# Designing a nanobody against bacterial acylphosphatase

Target, bacterial acylphosphatase: MIAYILTIYGKVQGVFYRDFVQENAKKLHITGWVKNETDGSVSAFVQGERGNLLALIDILETGPSHADVTRIEKTALLPEESLKEFTIK

Starting nanobody, numbered sequentially along its chain: QVQLVESGGGLVQPGGSLRLSCAASGFTSGRILMNWYRQVPGQGLEWVTSILNSGDTEYADSVKGRFTVSRDNPKSTVSLQMNSLKPEDTGVYYCMARELHPGIKEHWGQGTQVTVSS

A model of the two together, with the target as the first chain:
Amino acid sequence: MIAYILTIYGKVQGVFYRDFVQENAKKLHITGWVKNETDGSVSAFVQGERGNLLALIDILETGPSHADVTRIEKTALLPEESLKEFTIK
Amino acid sequence: QVQLVESGGGLVQPGGSLRLSCAASGFTSGRILMNWYRQVPGQGLEWVTSILNSGDTEYADSVKGRFTVSRDNPKSTVSLQMNSLKPEDTGVYYCMARELHPGIKEHWGQGTQVTVSS
């Protein structure tokens, strides 16, 4: 199990982006959270099996209809074992 | 409908090389991630490597620098070149294709045995 914090830039708020993240994370057995930031970006903490995390990041670069993802930054960190679900904050 | 066929496994001495192939067909989606997993005796299923639709590759730390994944033909055949093989690489190697749209689906091959023994 590994973990990343993702910062997602572009037209990513007000377009169901957090729901899109949660739906795909659950399908990939990824736990963590996703939230809107005040600067207009979306941040996510994601943890799981590395192959599944790679799939999620590829999906998130595409995004849902009406989203326009310009950049995703990722930073590795330690997993948080207490997080058993994927929540929207 | 979806078929994944692995080949190229066998017995090799430590330090040797093998090249695995995965022939993939029958997909209805254009967005496919190709993966290699392995079942090592006494351990669970372990992710080995992925090749993304962009062509970018990622490797487990235990194989980085020794294994190379590539596409032999665009989006239809994936190969795994395994160099400097160690006894701990022994296991059944599975090709797995993940379709990402409209939903996530996983398709697994039957596996091919790799045995590294002196």

All structures and binding effects here are computed predictions that only experiments could confirm.

## 1. L33Q and R98L

Problem: What do L33Q in the nanobody's CDR1 loop and R98L in its CDR3 loop do together?

Solution: The pair is predicted to impair binding severely. In the starting design, L33 rests on target A55, while R98 lies against target L28 and A55 and hydrogen-bonds to N52 and the G51 backbone. Leucine's side chain cannot make those bonds, which may explain why the mutant has no reliable pose.

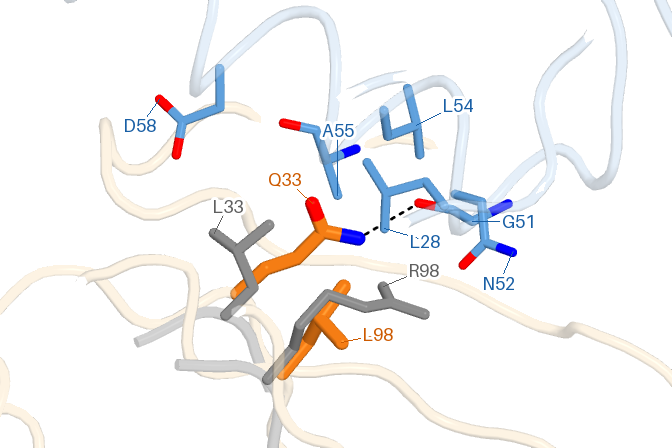
L33Q and R98L near target L28, G51, N52 and A55, with old side chains gray, new ones orange and target residues blue. In every panel, a dashed line is a polar contact in that particular model; the text follows the consensus of the predictions, so the two can differ.

## 2. L33F and Y59T

Problem: How does the starting design respond to L33F with Y59T in CDR2?

Solution: This mutant is computed to be highly unfavorable and cannot be placed with confidence. Phenylalanine may fit poorly against target A55. Y59 bonds to target R50 through its backbone, which threonine shares, so that contact offers no obvious explanation.

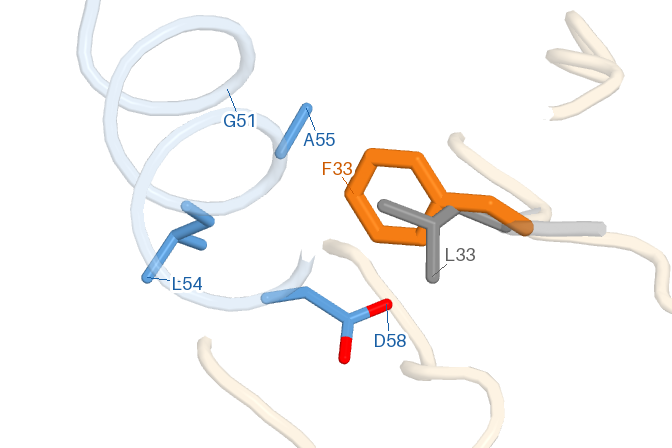
L33F laid onto the earlier pose, beside target G51, L54, A55 and D58.

## 3. R31G, R98W and I104V

Problem: What follows from R31G in CDR1 with R98W and I104V in CDR3?

Solution: They are predicted to diminish binding sharply, leaving the pose uncertain. Glycine gives up R31's salt bridge to target D58 and hydrogen bond to T62. Tryptophan replaces the flexible, charged R98, and valine shortens a side chain that lies on target K27, L28 and I59. Any of these could be costly.

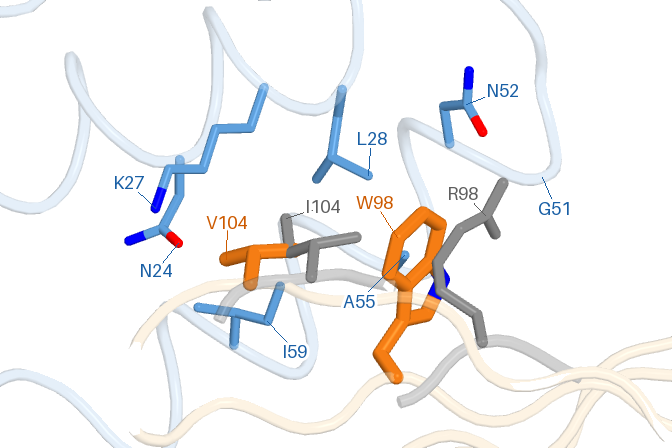
R98W and I104V near target K27, L28, N52 and I59.

## 4. L33K, G103V and I104L

Problem: What happens when L33K accompanies G103V and I104L in CDR3?

Solution: The mutant is predicted to destabilize the complex greatly, and no dependable pose emerges. Lysine brings a charge to the nonpolar contact with target A55. G103 has no steady contact, but valine could restrict the loop, while leucine may fit target L28 and I59 differently from I104.

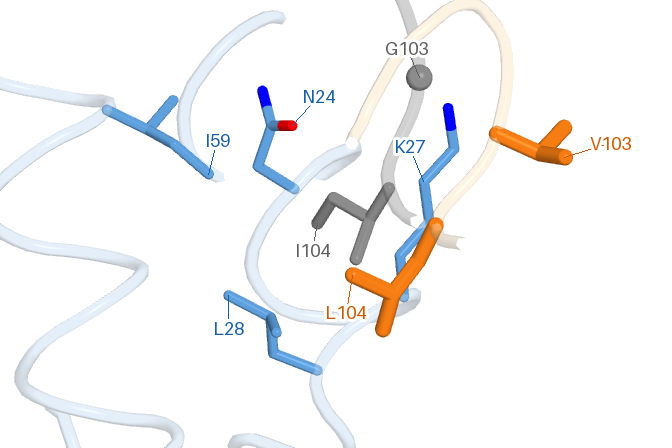
I104L and G103V laid onto the earlier pose, near target N24, K27, L28 and I59.

## 5. I32V and L33Q

Problem: What is the effect of the neighboring CDR1 substitutions I32V and L33Q?

Solution: They are predicted to improve binding greatly, and this mutant becomes the running best. Q33 keeps leucine's contact with target A55, and its amide adds a hydrogen bond to the G51 backbone. Position 32 has no steady contact before or after, though it could act indirectly. L33Q also appears in the first mutant, so its effect seems to depend on the accompanying changes.

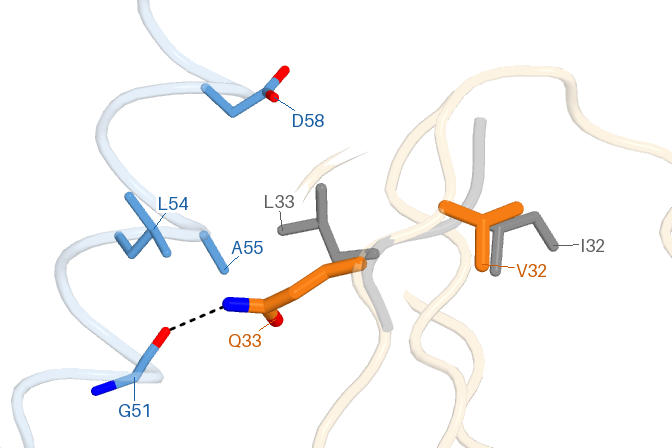
L33Q and I32V near target G51, L54, A55 and D58.

## 6. Q33L and R98L

Problem: How does the running best fare with leucine at both 33 and 98?

Solution: Q33L with R98L is computed to be strongly unfavorable. The leucines cannot reproduce Q33's hydrogen bond to target G51 or R98's to target N52, and the pose becomes unreliable. This end of the target helix seems to favor polar partners.

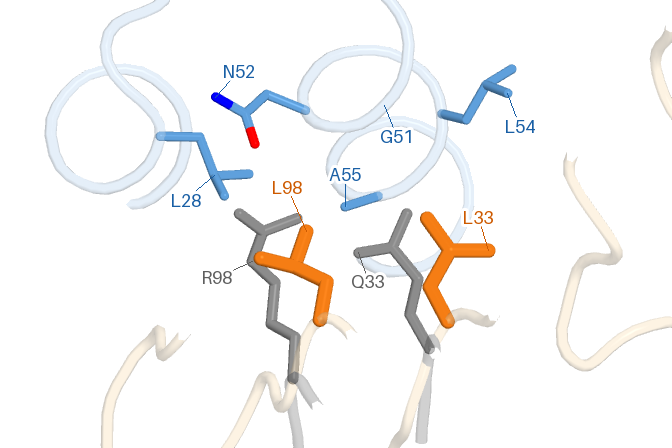
R98L and Q33L near target L28, G51, N52 and A55.

## 7. Q33L, D56R and E58D

Problem: What if Q33L comes with D56R and E58D in CDR2?

Solution: This combination is predicted to impair binding heavily, with no trustworthy pose. Nanobody E58 forms a salt bridge with target R50 and leans on L54, and the shorter aspartate may not reach as well. D56 only grazes target L54, but arginine there adds positive charge to a loop facing R50. Q33's hydrogen bond is forfeited too.

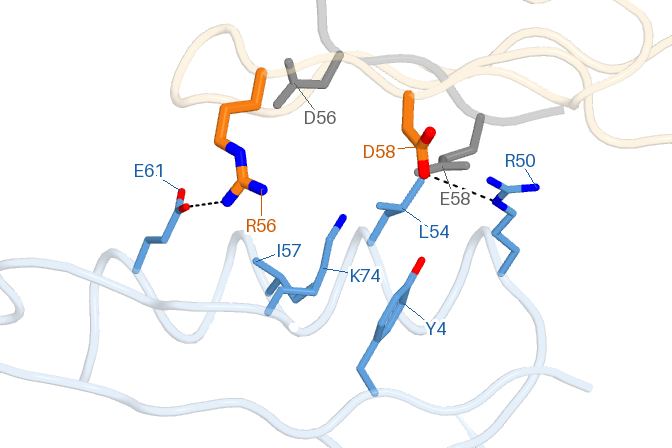
E58D and D56R near target R50, L54, E61 and K74.

## 8. N53R and G103D

Problem: What comes of adding charges through N53R in CDR2 and G103D in CDR3?

Solution: Predicted binding is essentially unchanged, so the running best stays. Neither original residue has a steady contact, whereas R53 forms a salt bridge with target D58 and D103 with target K27. Meanwhile, nanobody R31 loses its bridge to D58 and Q33 its bond to target G51. The gains and losses plausibly cancel.

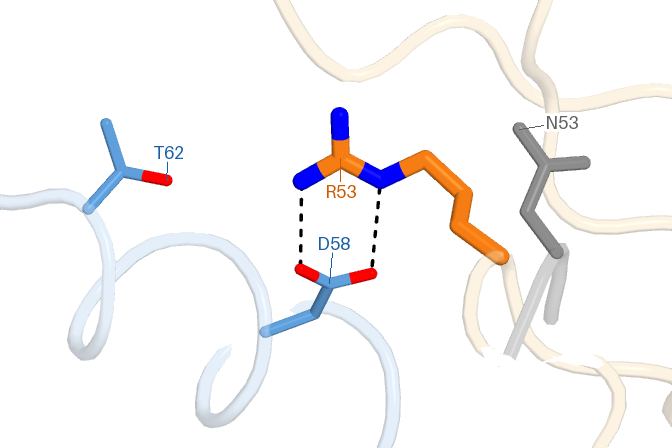
N53R beside target D58 and T62.

## 9. Q33K, E58Y and Y59H

Problem: How do Q33K and the CDR2 substitutions E58Y and Y59H affect the complex?

Solution: They are predicted to destabilize it severely, and the binding geometry is unresolved. Tyrosine lacks the charge that pairs nanobody E58 with target R50, and lysine replaces the neutral amide beside target G51. Histidine could in principle keep Y59's backbone bond to R50.

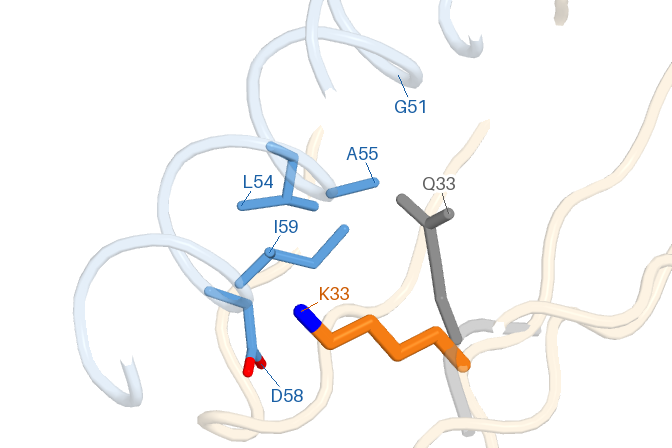
Q33K laid onto the earlier pose, near target G51, L54, A55 and D58.

## 10. E58T and R98S

Problem: What do the small hydroxyl side chains of E58T and R98S do?

Solution: They are predicted to diminish binding greatly. Threonine cannot form E58's salt bridge to target R50, and serine is probably too short to reach target L28 and N52 as R98 does. No convincing pose remains, suggesting that polarity alone is not enough.

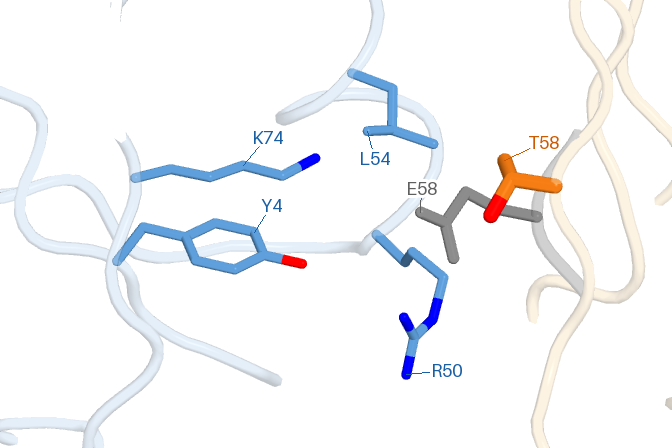
E58T near target Y4, R50, L54 and K74.

## 11. N53R, H101F and G103D

Problem: What happens when H101F in CDR3 joins N53R and G103D?

Solution: The mutant is predicted to boost binding and becomes the running best, with all three substitutions carried forward. H101 only brushes target T62, but F101 settles against F20, I59 and T62. R53 engages target D58 and T62, D103 pairs with target K27, and nanobody E58 gains a bridge to target K74. R31's bridge and Q33's hydrogen bond again disappear.

Only H101F separates this mutant from mutant 8, so it accounts for the gain in this background, probably by covering a largely hydrophobic patch.

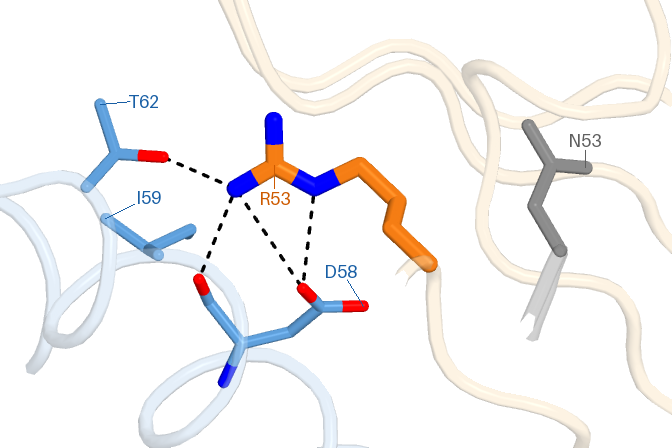
N53R beside target D58, I59 and T62.

## 12. Q33L, R53N and R98L

Problem: How does the running best respond to Q33L, R53N and R98L?

Solution: The set is computed to be very unfavorable, leaving no credible pose. Q33 now only rests on target A55, as leucine also can. The likelier costs are losing R53's salt bridge to target D58 and R98's hydrogen bonds to target G51 and N52.

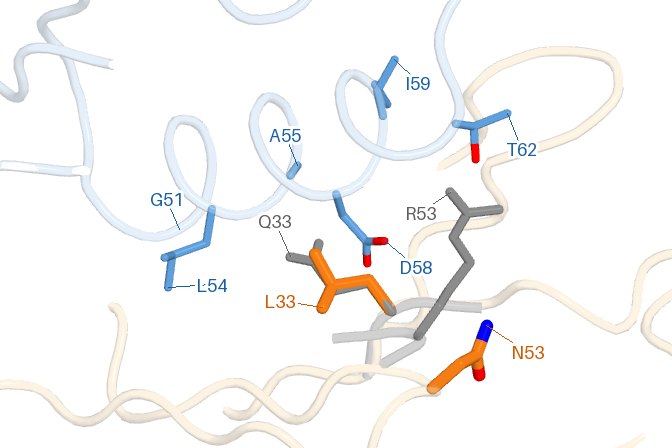
R53N and Q33L laid onto the earlier pose, near target A55, D58 and T62.

## 13. S50D and F101Y

Problem: What is the effect of S50D in CDR2 with F101Y?

Solution: The pair is predicted to impair binding sharply, and the pose is uncertain. S50 sits at the edge of target L54, a poor partner for aspartate's charge. Tyrosine adds a hydroxyl to the ring lying on target F20 and I59. Either may put a polar group in an unsuitable place.

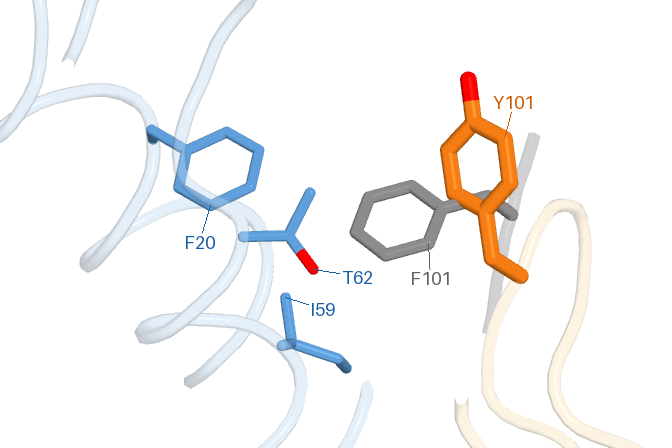
F101Y near target F20, I59 and T62.

## 14. S50Y, F101V and I104L

Problem: What follows from changing size and shape with S50Y, F101V and I104L?

Solution: The mutant is predicted to destabilize the complex strongly and cannot be positioned reliably. Tyrosine may crowd target L54, and valine probably covers less of target F20, I59 and T62 than F101 does. Leucine also changes the branching that I104 presents to target K27, L28 and I59.

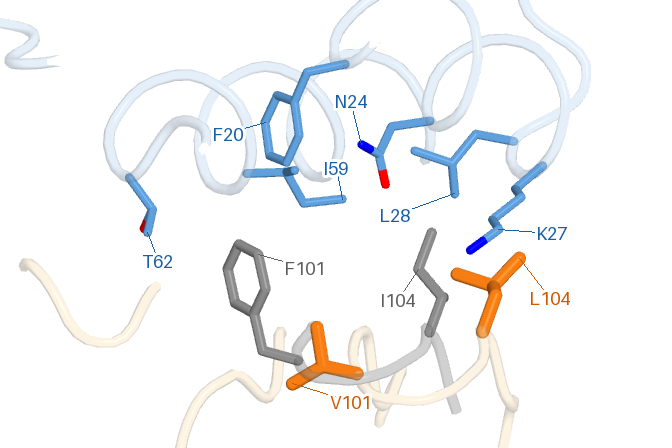
I104L and F101V near target F20, K27, L28, I59 and T62.

## 15. L52M, E58V and R98Q

Problem: How do L52M and E58V in CDR2 combine with R98Q?

Solution: They are predicted to diminish binding greatly. V58 still touches target L54 but loses E58's bridges to R50 and K74. Q98 keeps the bond to target N52 but loses R98's contacts with G51 and A55. M52 extends leucine's contact with target D58 to I57, and Q33 gains a bond to the target A55 backbone, but these apparently cannot compensate.

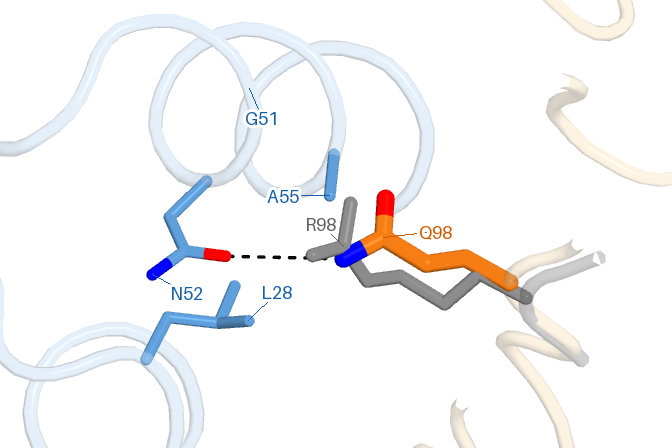
R98Q near target L28, G51, N52 and A55.

## 16. G30D, Q33H and K105T

Problem: What do G30D and Q33H in CDR1 do alongside K105T in CDR3?

Solution: They are predicted to stabilize the complex, making this the running best. Where Q33 touches only target A55, the H33 ring lies against L54, A55 and D58 and hydrogen-bonds to D58. Nanobody W47 and R98 regain contact with target E49 and L28, respectively, while L52 leaves target D58 and R53 loses its backbone-mediated bonds to it. Positions 30 and 105 have no steady contacts before or after, so H33 is the likeliest contributor, though it is not tested alone.

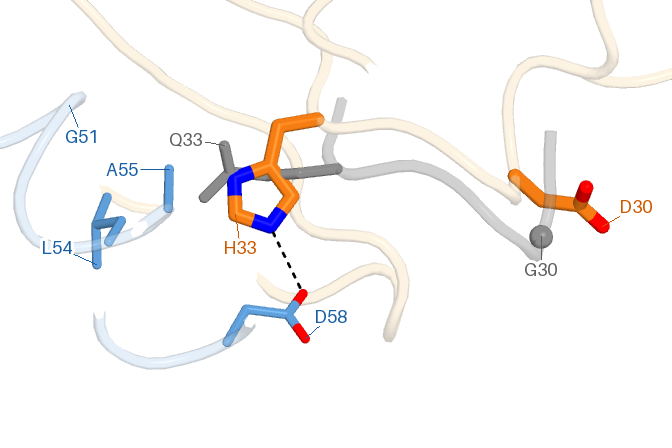
Q33H and G30D near target G51, L54, A55 and D58.

## 17. S50L and E58M

Problem: What happens when S50L and E58M make CDR2 more hydrophobic?

Solution: The result is computed to be highly unfavorable, with no dependable pose. Methionine could lie on target L54 but cannot replace E58's salt bridge to R50. Leucine may be too bulky where S50 skims target G51 and L54.

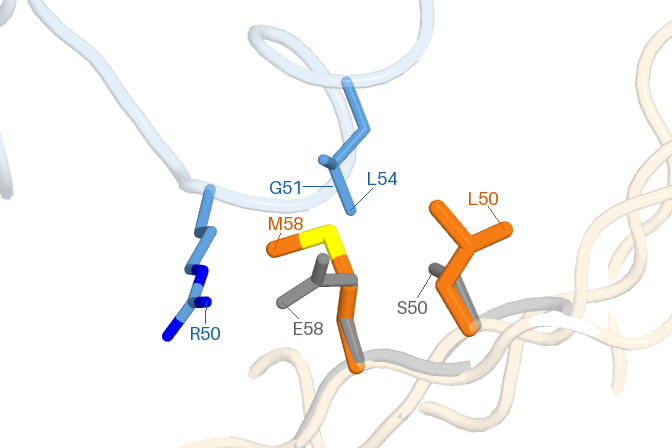
E58M and S50L laid onto the earlier pose, near target R50, G51 and L54.

## What the target wants from a binder

Mutant 16 is the best overall, carrying G30D, I32V, L33H, N53R, H101F, G103D and K105T relative to the start. It has a confidently modelled interface and far better predicted binding.

Final sequence: QVQLVESGGGLVQPGGSLRLSCAASGFTSDRVHMNWYRQVPGQGLEWVTSILRSGDTEYADSVKGRFTVSRDNPKSTVSLQMNSLKPEDTGVYYCMARELFPDITEHWGQGTQVTVSS

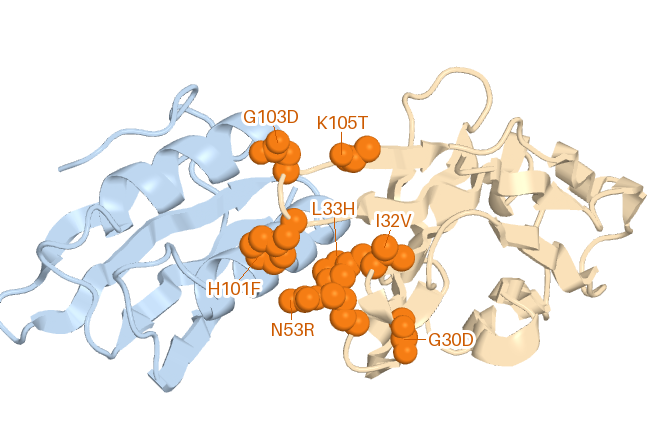
The final complex, with the target pale blue, the nanobody pale orange and side chains that differ from the start as orange spheres.

The predictions favor a binder that follows the target helix from R50 to T62 with matching chemistry. At one end, nanobody E58 supplies a long acidic side chain for target R50, aided by Y59's backbone, while framework Y37 and W47 meet target E49. Nanobody R98 combines reach with hydrogen bonding at target G51 and N52.

In the middle, the predictions favor a residue at nanobody position 33 that can both pack and hydrogen-bond, such as histidine, with L52 on target L54 and a positive R53 facing target D58. Further along, they favor hydrophobic side chains: nanobody L100, F101 and I104 surround target I59, with F101 reaching T62 and I104 reaching L28.

The changes to avoid are replacing nanobody E58, R98, F101 or I104, enlarging or charging S50, and putting lysine at 33. Every mutant with one of these has far worse predicted binding, although each carries other substitutions that may share the blame.